# Mutating a minibinder against a nucleotide pyrophosphohydrolase

Target, a nucleotide pyrophosphohydrolase: MDIRTAQDLMLQIYGDRDKKRGVEGTFMWLVEEIGELSVAIRKKEIKNIKEEFADVLAWLFSLANVLNIDISNCFMEKYCYVCPRCKSSPCKCNL

Starting binder, 88 residues: SEEERDELTDALIRSSFKLLGRQLQLFLLKQRHPQVIQEKADAEGAGDGESAAAFAARQVQIEENIPDAKVAIVEFQEIIAILEQLLQ

Predicted structure:
Amino acid sequence: MDIRTAQDLMLQIYGDRDKKRGVEGTFMWLVEEIGELSVAIRKKEIKNIKEEFADVLAWLFSLANVLNIDISNCFMEKYCYVCPRCKSSPCKCNL
Amino acid sequence: SEEERDELTDALIRSSFKLLGRQLQLFLLKQRHPQVIQEKADAEGAGDGESAAAFAARQVQIEENIPDAKVAIVEFQEIIAILEQLLQ
Repeated sequence: MDIRTAQDLMLQIYGDRDKKRGVEGTFMWLVEEIGELSVAIRKKEIKNIKEEFADVLAWLFSLANVLNIDISNCFMEKYCYVCPRCKSSPCKCNL
Repeated sequence: SEEERDELTDALIRSSFKLLGRQLQLFLLKQRHPQVIQEKADAEGAGDGESAAAFAARQVQIEENIPDAKVAIVEFQEIIAILEQLLQ
């Protein structure tokens, strides 16, 4: 499954709920879900870590759908096979 | 016990992110509120009744969500204070 298909899936499943919730509420839930991922990582429970990665990604897609942003397009515009700053792969930027 | 402290630590982390999320939501709602009021007025002046009705509904939603966010912030602050005291 590619990024665009996964984002469209979130629109099909949750699009109406996300629109009613609005940008601000959807962003709030994304932040909360990052907290759930943080807890899963701290506990080192691989099954829960995988689940929270999926949940965080789902909230990010929902937020993009409410904002009418195509994540696949914006990602490729910035990260087209090289570091966007130094234009190299691997990145050659100084730390 | 070690297990109890571990559970309290998880709760503290979750509550901290819930608080942050609500604080950010509240900030964004307060920024959006005057914009929606202006957008409603602009749509009314243009005779676009459908847009004006949509912005009016959005205004009501924001006005309902602001006090809910404020209540949640206070509640999570209180929970965090209790959790921090228990972890001492």

The site was a helical surface of the target, with hydrophobic F27, M28, V31, I34 and V39, acidic E24, E32 and E36, and basic R42 and K43 at one end. The binder's first helix lay along it, while the second approached target K20 and E24.

All structures and binding outcomes here were computed, not measured. Each variant mutated the best binder so far, called the template.

## 1. L29→P

Binder L29, in the first helix, rested against target E24. The proline variant's predicted binding was far weaker than the template's. No reliable complex emerged, plausibly because proline lacks a backbone amide hydrogen and disrupts helices.

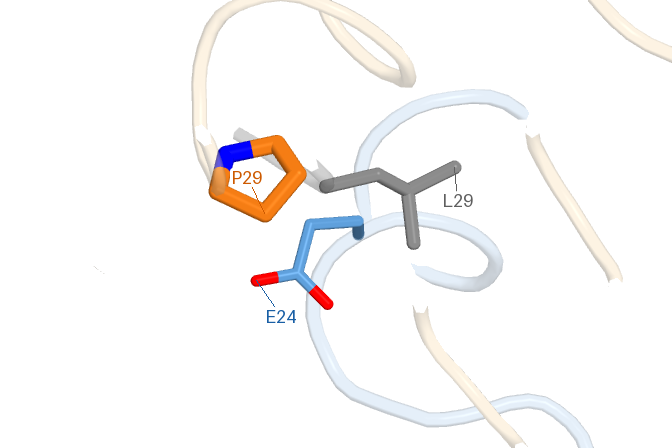
L29→P beside target E24, with the old side chain gray, the new one orange and target residues blue. Here and below, any dashes link polar atoms that lie close in one sampled model; the description keeps to bonds found in a majority of the models.

## 2. T9→I and R58→E

Binder T9, early in the first helix, touched target R42, while R58 in the second formed a salt bridge with target E24. Here the mutations raised predicted binding, and both entered the template.

I9 still met target R42, perhaps suiting its aliphatic stem better. E58 put a like charge near target E24, and binder Q61 lost its hydrogen bond to the target K20 backbone. These contacts do not readily explain the gain, and neither mutation was tested alone.

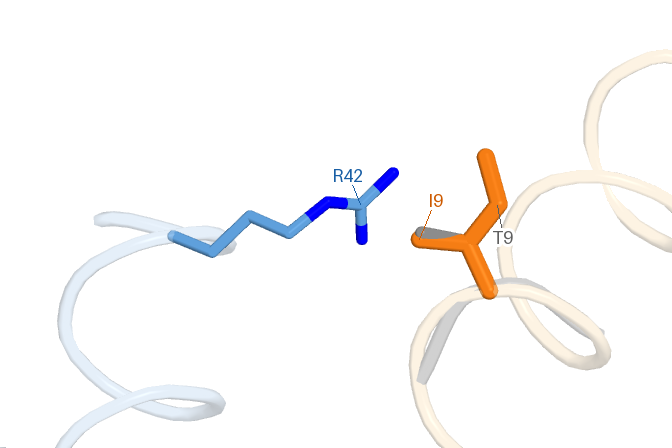
T9→I beside target R42.

## 3. D10→Y and Q61→N

Binder D10 touched target V39 and formed salt bridges with target R42 and K43; Q61, in the second helix, grazed target K20. The prediction was greatly weakened binding relative to the template. The variant could not be placed reliably. Losing D10's charge beside a basic patch is a likely cause, although Q61→N may have contributed.

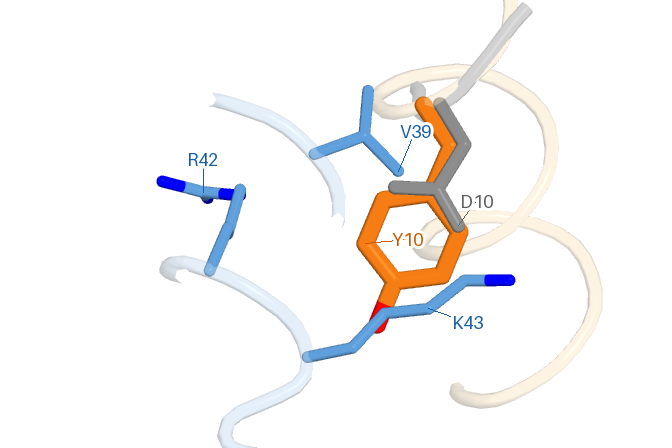
D10→Y with target V39, R42 and K43.

## 4. D10→E and R32→M

Binder D10 paired with the target's basic patch, and R32, farther along the same helix, brushed target E24. In short, the predicted outcome was far worse.

E10 kept its packing and its bridge to target R42, but lost the bridge to target K43. M32 remained marginal. Elsewhere, binder K18 gained a salt bridge to target E32, binder N65 hydrogen-bonded to target E24, and E58's like-charge contact disappeared. Since those changes look favorable, the loss may reflect glutamate's extra length or the removal of R32's charge.

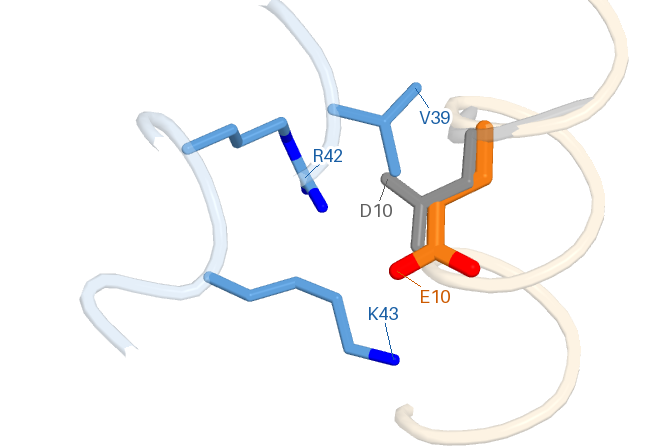
D10→E with target V39, R42 and K43.

## 5. R14→I and G21→F

Binder R14 lay against target V39 and paired with target E36, while G21, mid-interface, skimmed target M28 and V31. Together these mutations strongly disfavored predicted binding, leaving no dependable complex. Isoleucine cannot form a salt bridge, and phenylalanine may have crowded the target helix. Either could account for the loss.

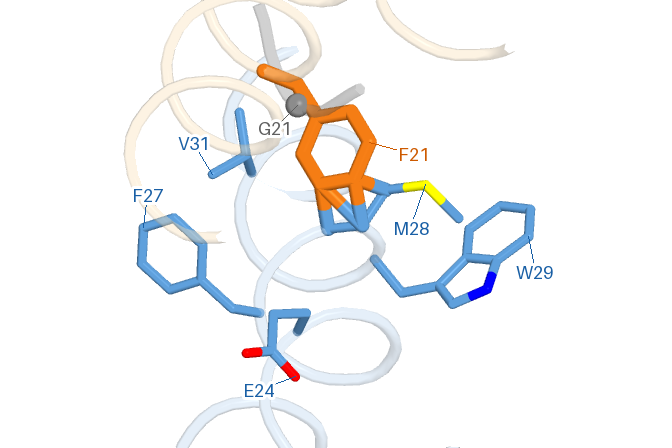
G21→F with target E24, F27, M28, W29 and V31.

## 6. D10→S and Q25→N

Binder D10 engaged target V39, R42 and K43, and Q25 lay against target E24 and M28. This variant's computed binding was far weaker than the template's. Its contacts were uncertain, but serine's lack of charge and asparagine's shorter reach are both plausible causes.

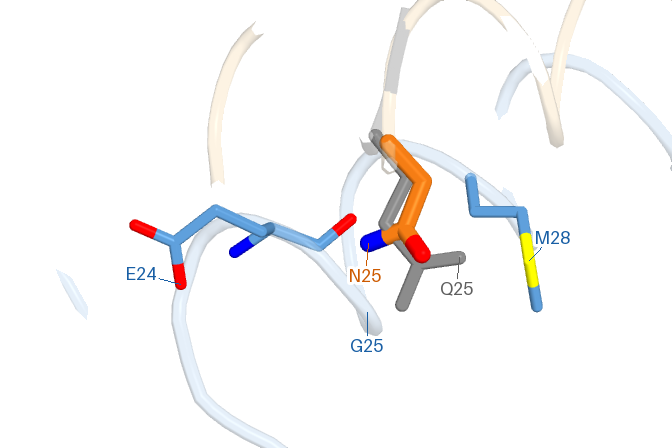
Q25→N with target E24, G25 and M28.

## 7. I9→N and L24→I

Binder I9 leaned on target R42, and L24 on target F27. Here the pair lowered predicted binding.

N9 only grazed target R42. I24 still met target F27, but binder L28 lost its contact with that ring, while binder F17 gained one with target V31. Poorer packing at either end may have outweighed that addition.

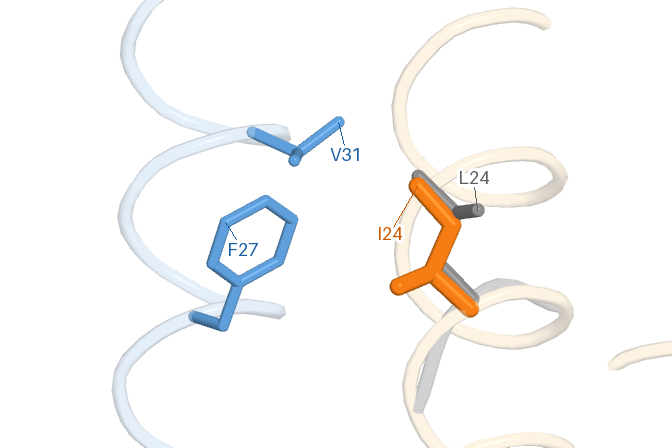
L24→I with target F27 and V31.

## 8. G21→N

Binder G21 made only glancing contact with target M28 and V31. The prediction for asparagine was much weaker binding than the template's. No convincing arrangement emerged, suggesting that an amide was too large or too polar for this hydrophobic spot.

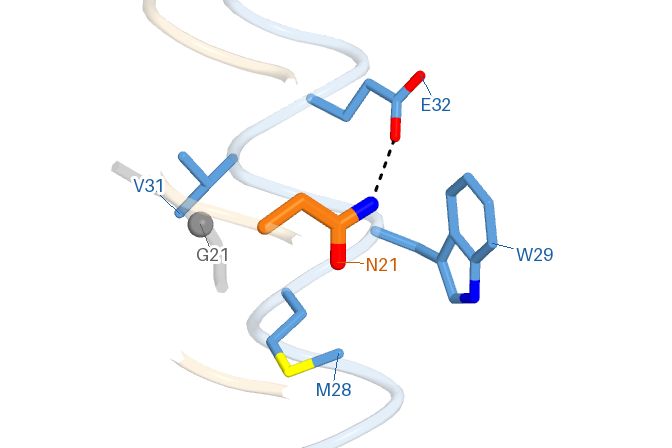
G21→N with target M28, W29, V31 and E32.

## 9. Q25→R and L29→Y

Binder Q25 and L29, a helical turn apart, both touched target E24, and Q25 also met target M28. The computed verdict was far worse. Both new residues kept those contacts, and R25 added target G25, so the contacts leave the loss unexplained.

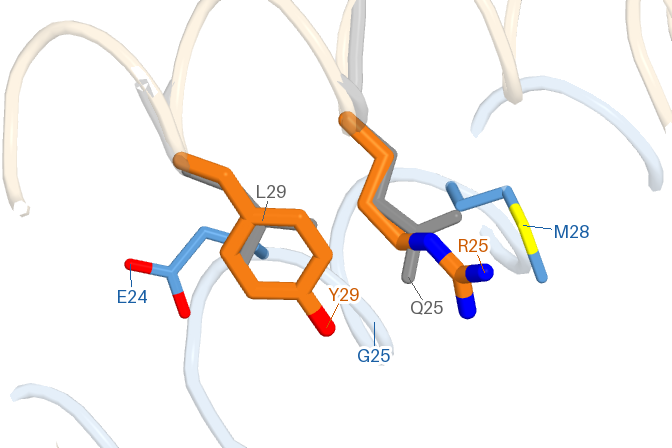
Q25→R and L29→Y with target E24, G25 and M28.

## 10. L28→Y

Binder L28 sat against target E24 and F27. Tyrosine here strongly disfavored predicted binding. It touched the same residues, and binder K18 gained a salt bridge to target E32. The contacts offer no clear cause, though the larger, rigid ring may have fitted less well than leucine.

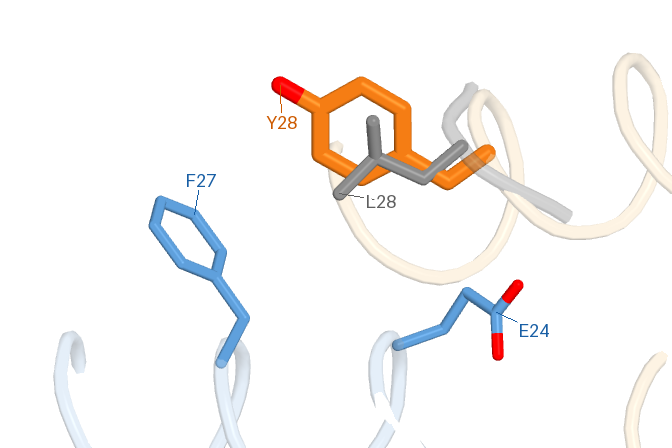
L28→Y with target E24 and F27.

## 11. D10→E and L28→V

Binder D10 met target V39, R42 and K43, while L28 met target E24 and F27. The variant's predicted binding fell far below the template's, with no trustworthy complex to inspect. This echoed the earlier D10→E result and suggested that charge alone was insufficient there, although valine's shorter reach could also have mattered.

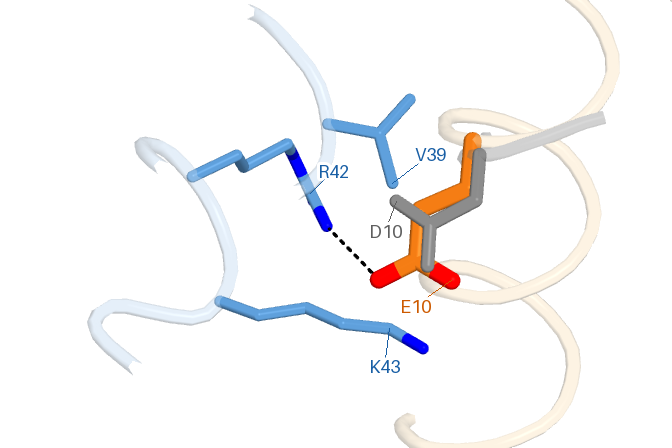
D10→E beside target V39, R42 and K43.

## 12. D6→K and K18→S

Binder D6, near the start of the first helix, formed a salt bridge with target R42, and K18 lay against target E32. Here the mutations sharply lowered predicted binding.

K6 made no lasting contact, while S18 still touched target E32 and hydrogen-bonded to it. Binder R14 now sat near the like charge of target K43. Poorer charge matching is a reasonable explanation, since one mutation put a positive charge near the basic patch and the other removed one beside an acid.

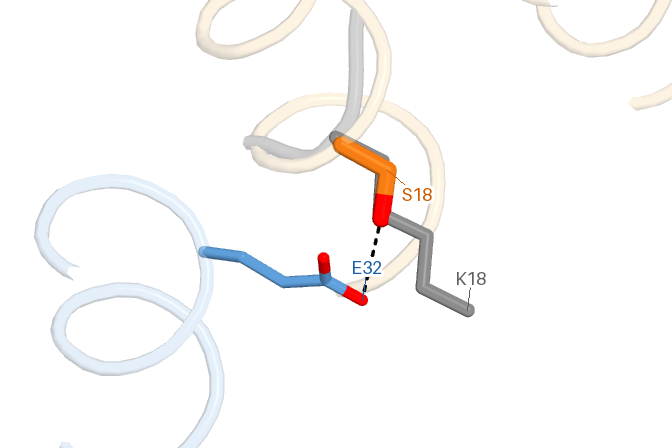
K18→S beside target E32.

## 13. K18→A and Q25→H

Binder K18 touched target E32, and Q25 touched target E24 and M28. Put briefly, the prediction was far worse.

Those contacts persisted, and H25 also reached target G25. Binder R22 gained a salt bridge to target E32, and binder R32 settled against target E24. None of this explains the decline. Both variants lacking K18 fared badly, but each carried another mutation.

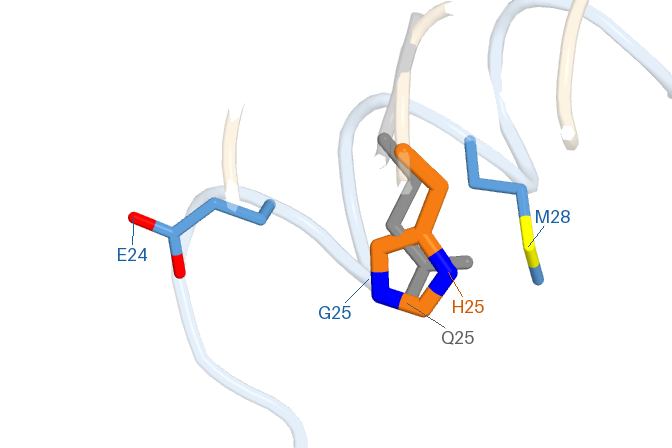
Q25→H with target E24, G25 and M28.

## 14. D6→S

Binder D6 paired with target R42. Serine had a roughly neutral influence on predicted binding and was not carried forward. S6 hydrogen-bonded to target R42, including through the backbone, which may have compensated for the lost salt bridge.

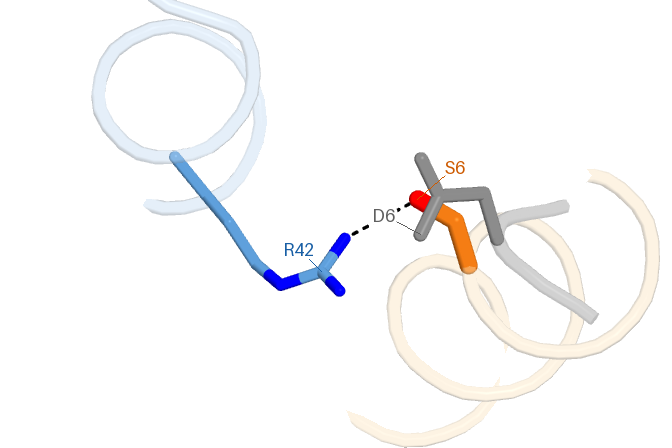
D6→S beside target R42.

## 15. Q25→W and G45→A

Binder Q25 contacted target E24 and M28, whereas G45, late in the first helix, had no consistent target partner. This variant's predicted binding was stronger than the template's, and both mutations were kept.

W25 spanned target E24, G25 and M28. Binder R22 gained a salt bridge to target E32, and binder R32 came against target E24. The histidine variant had these contacts too, so they cannot alone explain the gain. Tryptophan's broader ring may have packed better, and A45, still off the interface, may have steadied the helix.

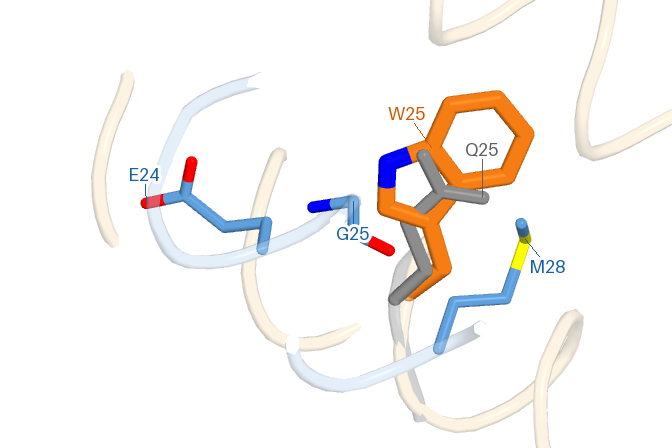
Q25→W with target E24, G25 and M28.

## 16. G21→A

Binder G21 scarcely reached target M28 and V31. Here alanine raised predicted binding and joined the template. A21 nestled against target M28, V31 and E32. Its methyl group probably filled a space too tight for asparagine or phenylalanine, and alanine also favors a helix more than glycine does.

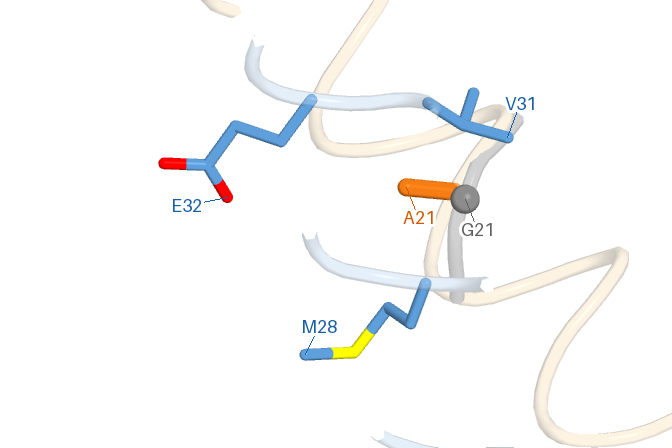
G21→A with target M28, V31 and E32.

## 17. F17→L

Binder F17 covered target I34 and G35. The prediction for leucine was greatly weakened binding relative to the template. L17 retained target G35 but lost target I34. Glycine leaves an open patch on a helix, which the flat ring probably spanned better.

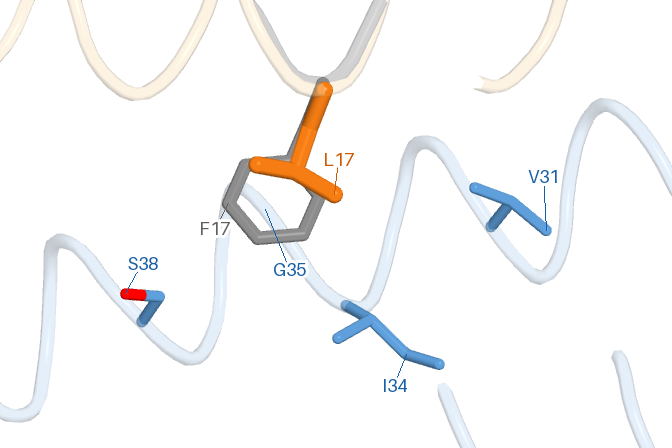
F17→L with target V31, I34, G35 and S38.

## 18. W25→N

Binder W25 lay across target E24, G25 and M28. In sum, the predicted result was far worse.

N25 reached only target M28, and binder A21 lost contact with target E32, although binder K18 gained a salt bridge there. The small amide apparently could not replace the ring's packing surface.

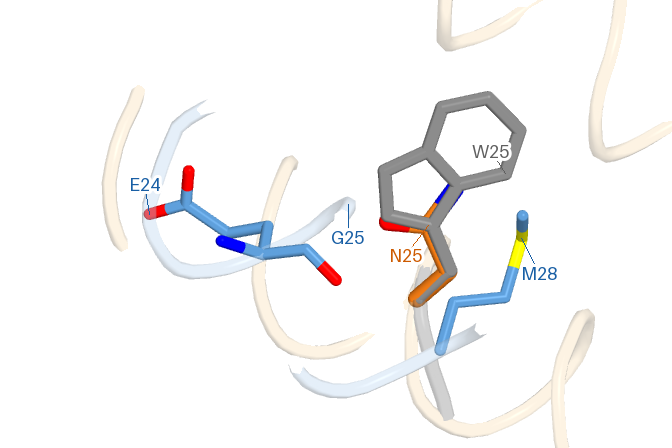
W25→N with target E24, G25 and M28.

## The final design

The best design was variant 16, carrying T9→I, G21→A, Q25→W, G45→A and R58→E. Its predicted binding was far better than the starting binder's, and its interface was modelled with confidence.

Final sequence: SEEERDELIDALIRSSFKLLARQLWLFLLKQRHPQVIQEKADAEAAGDGESAAAFAAEQVQIEENIPDAKVAIVEFQEIIAILEQLLQ

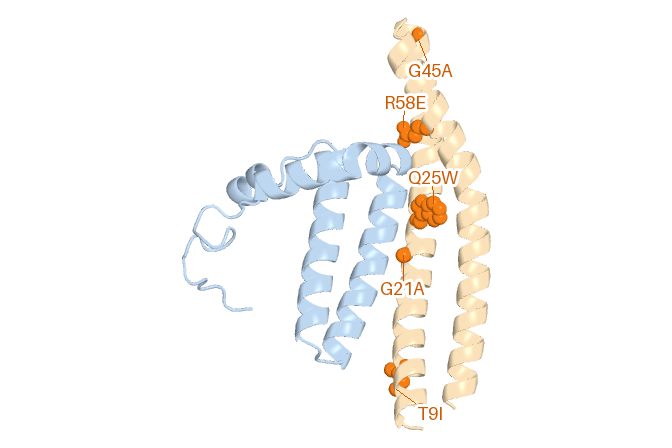
The final complex, with the target pale blue, the binder pale orange and side chains that differ from the start as orange spheres.

## What this target wants

The predictions favor a long binder helix combining close hydrophobic packing with matched charges. The clearest preferences are phenylalanine at 17 over target I34 and G35, alanine at 21 against target M28 and V31, tryptophan rather than asparagine at 25 across target E24, G25 and M28, and leucine rather than tyrosine at 28 beside target F27.

Paired mutations give more tentative support for binder I9 against target R42, D10 bridging target R42 and K43, R14 facing target E36, and K18 beside target E32. Binder position 6 accepts aspartate or serine. E58 was never isolated, so it does not show that a like charge near target E24 helps.

The predictions argue against proline at binder position 29, larger side chains at 21 and shrinking the rings at 17 or 25. Less certainly, they also disfavor lysine at 6 and replacing D10, even with glutamate.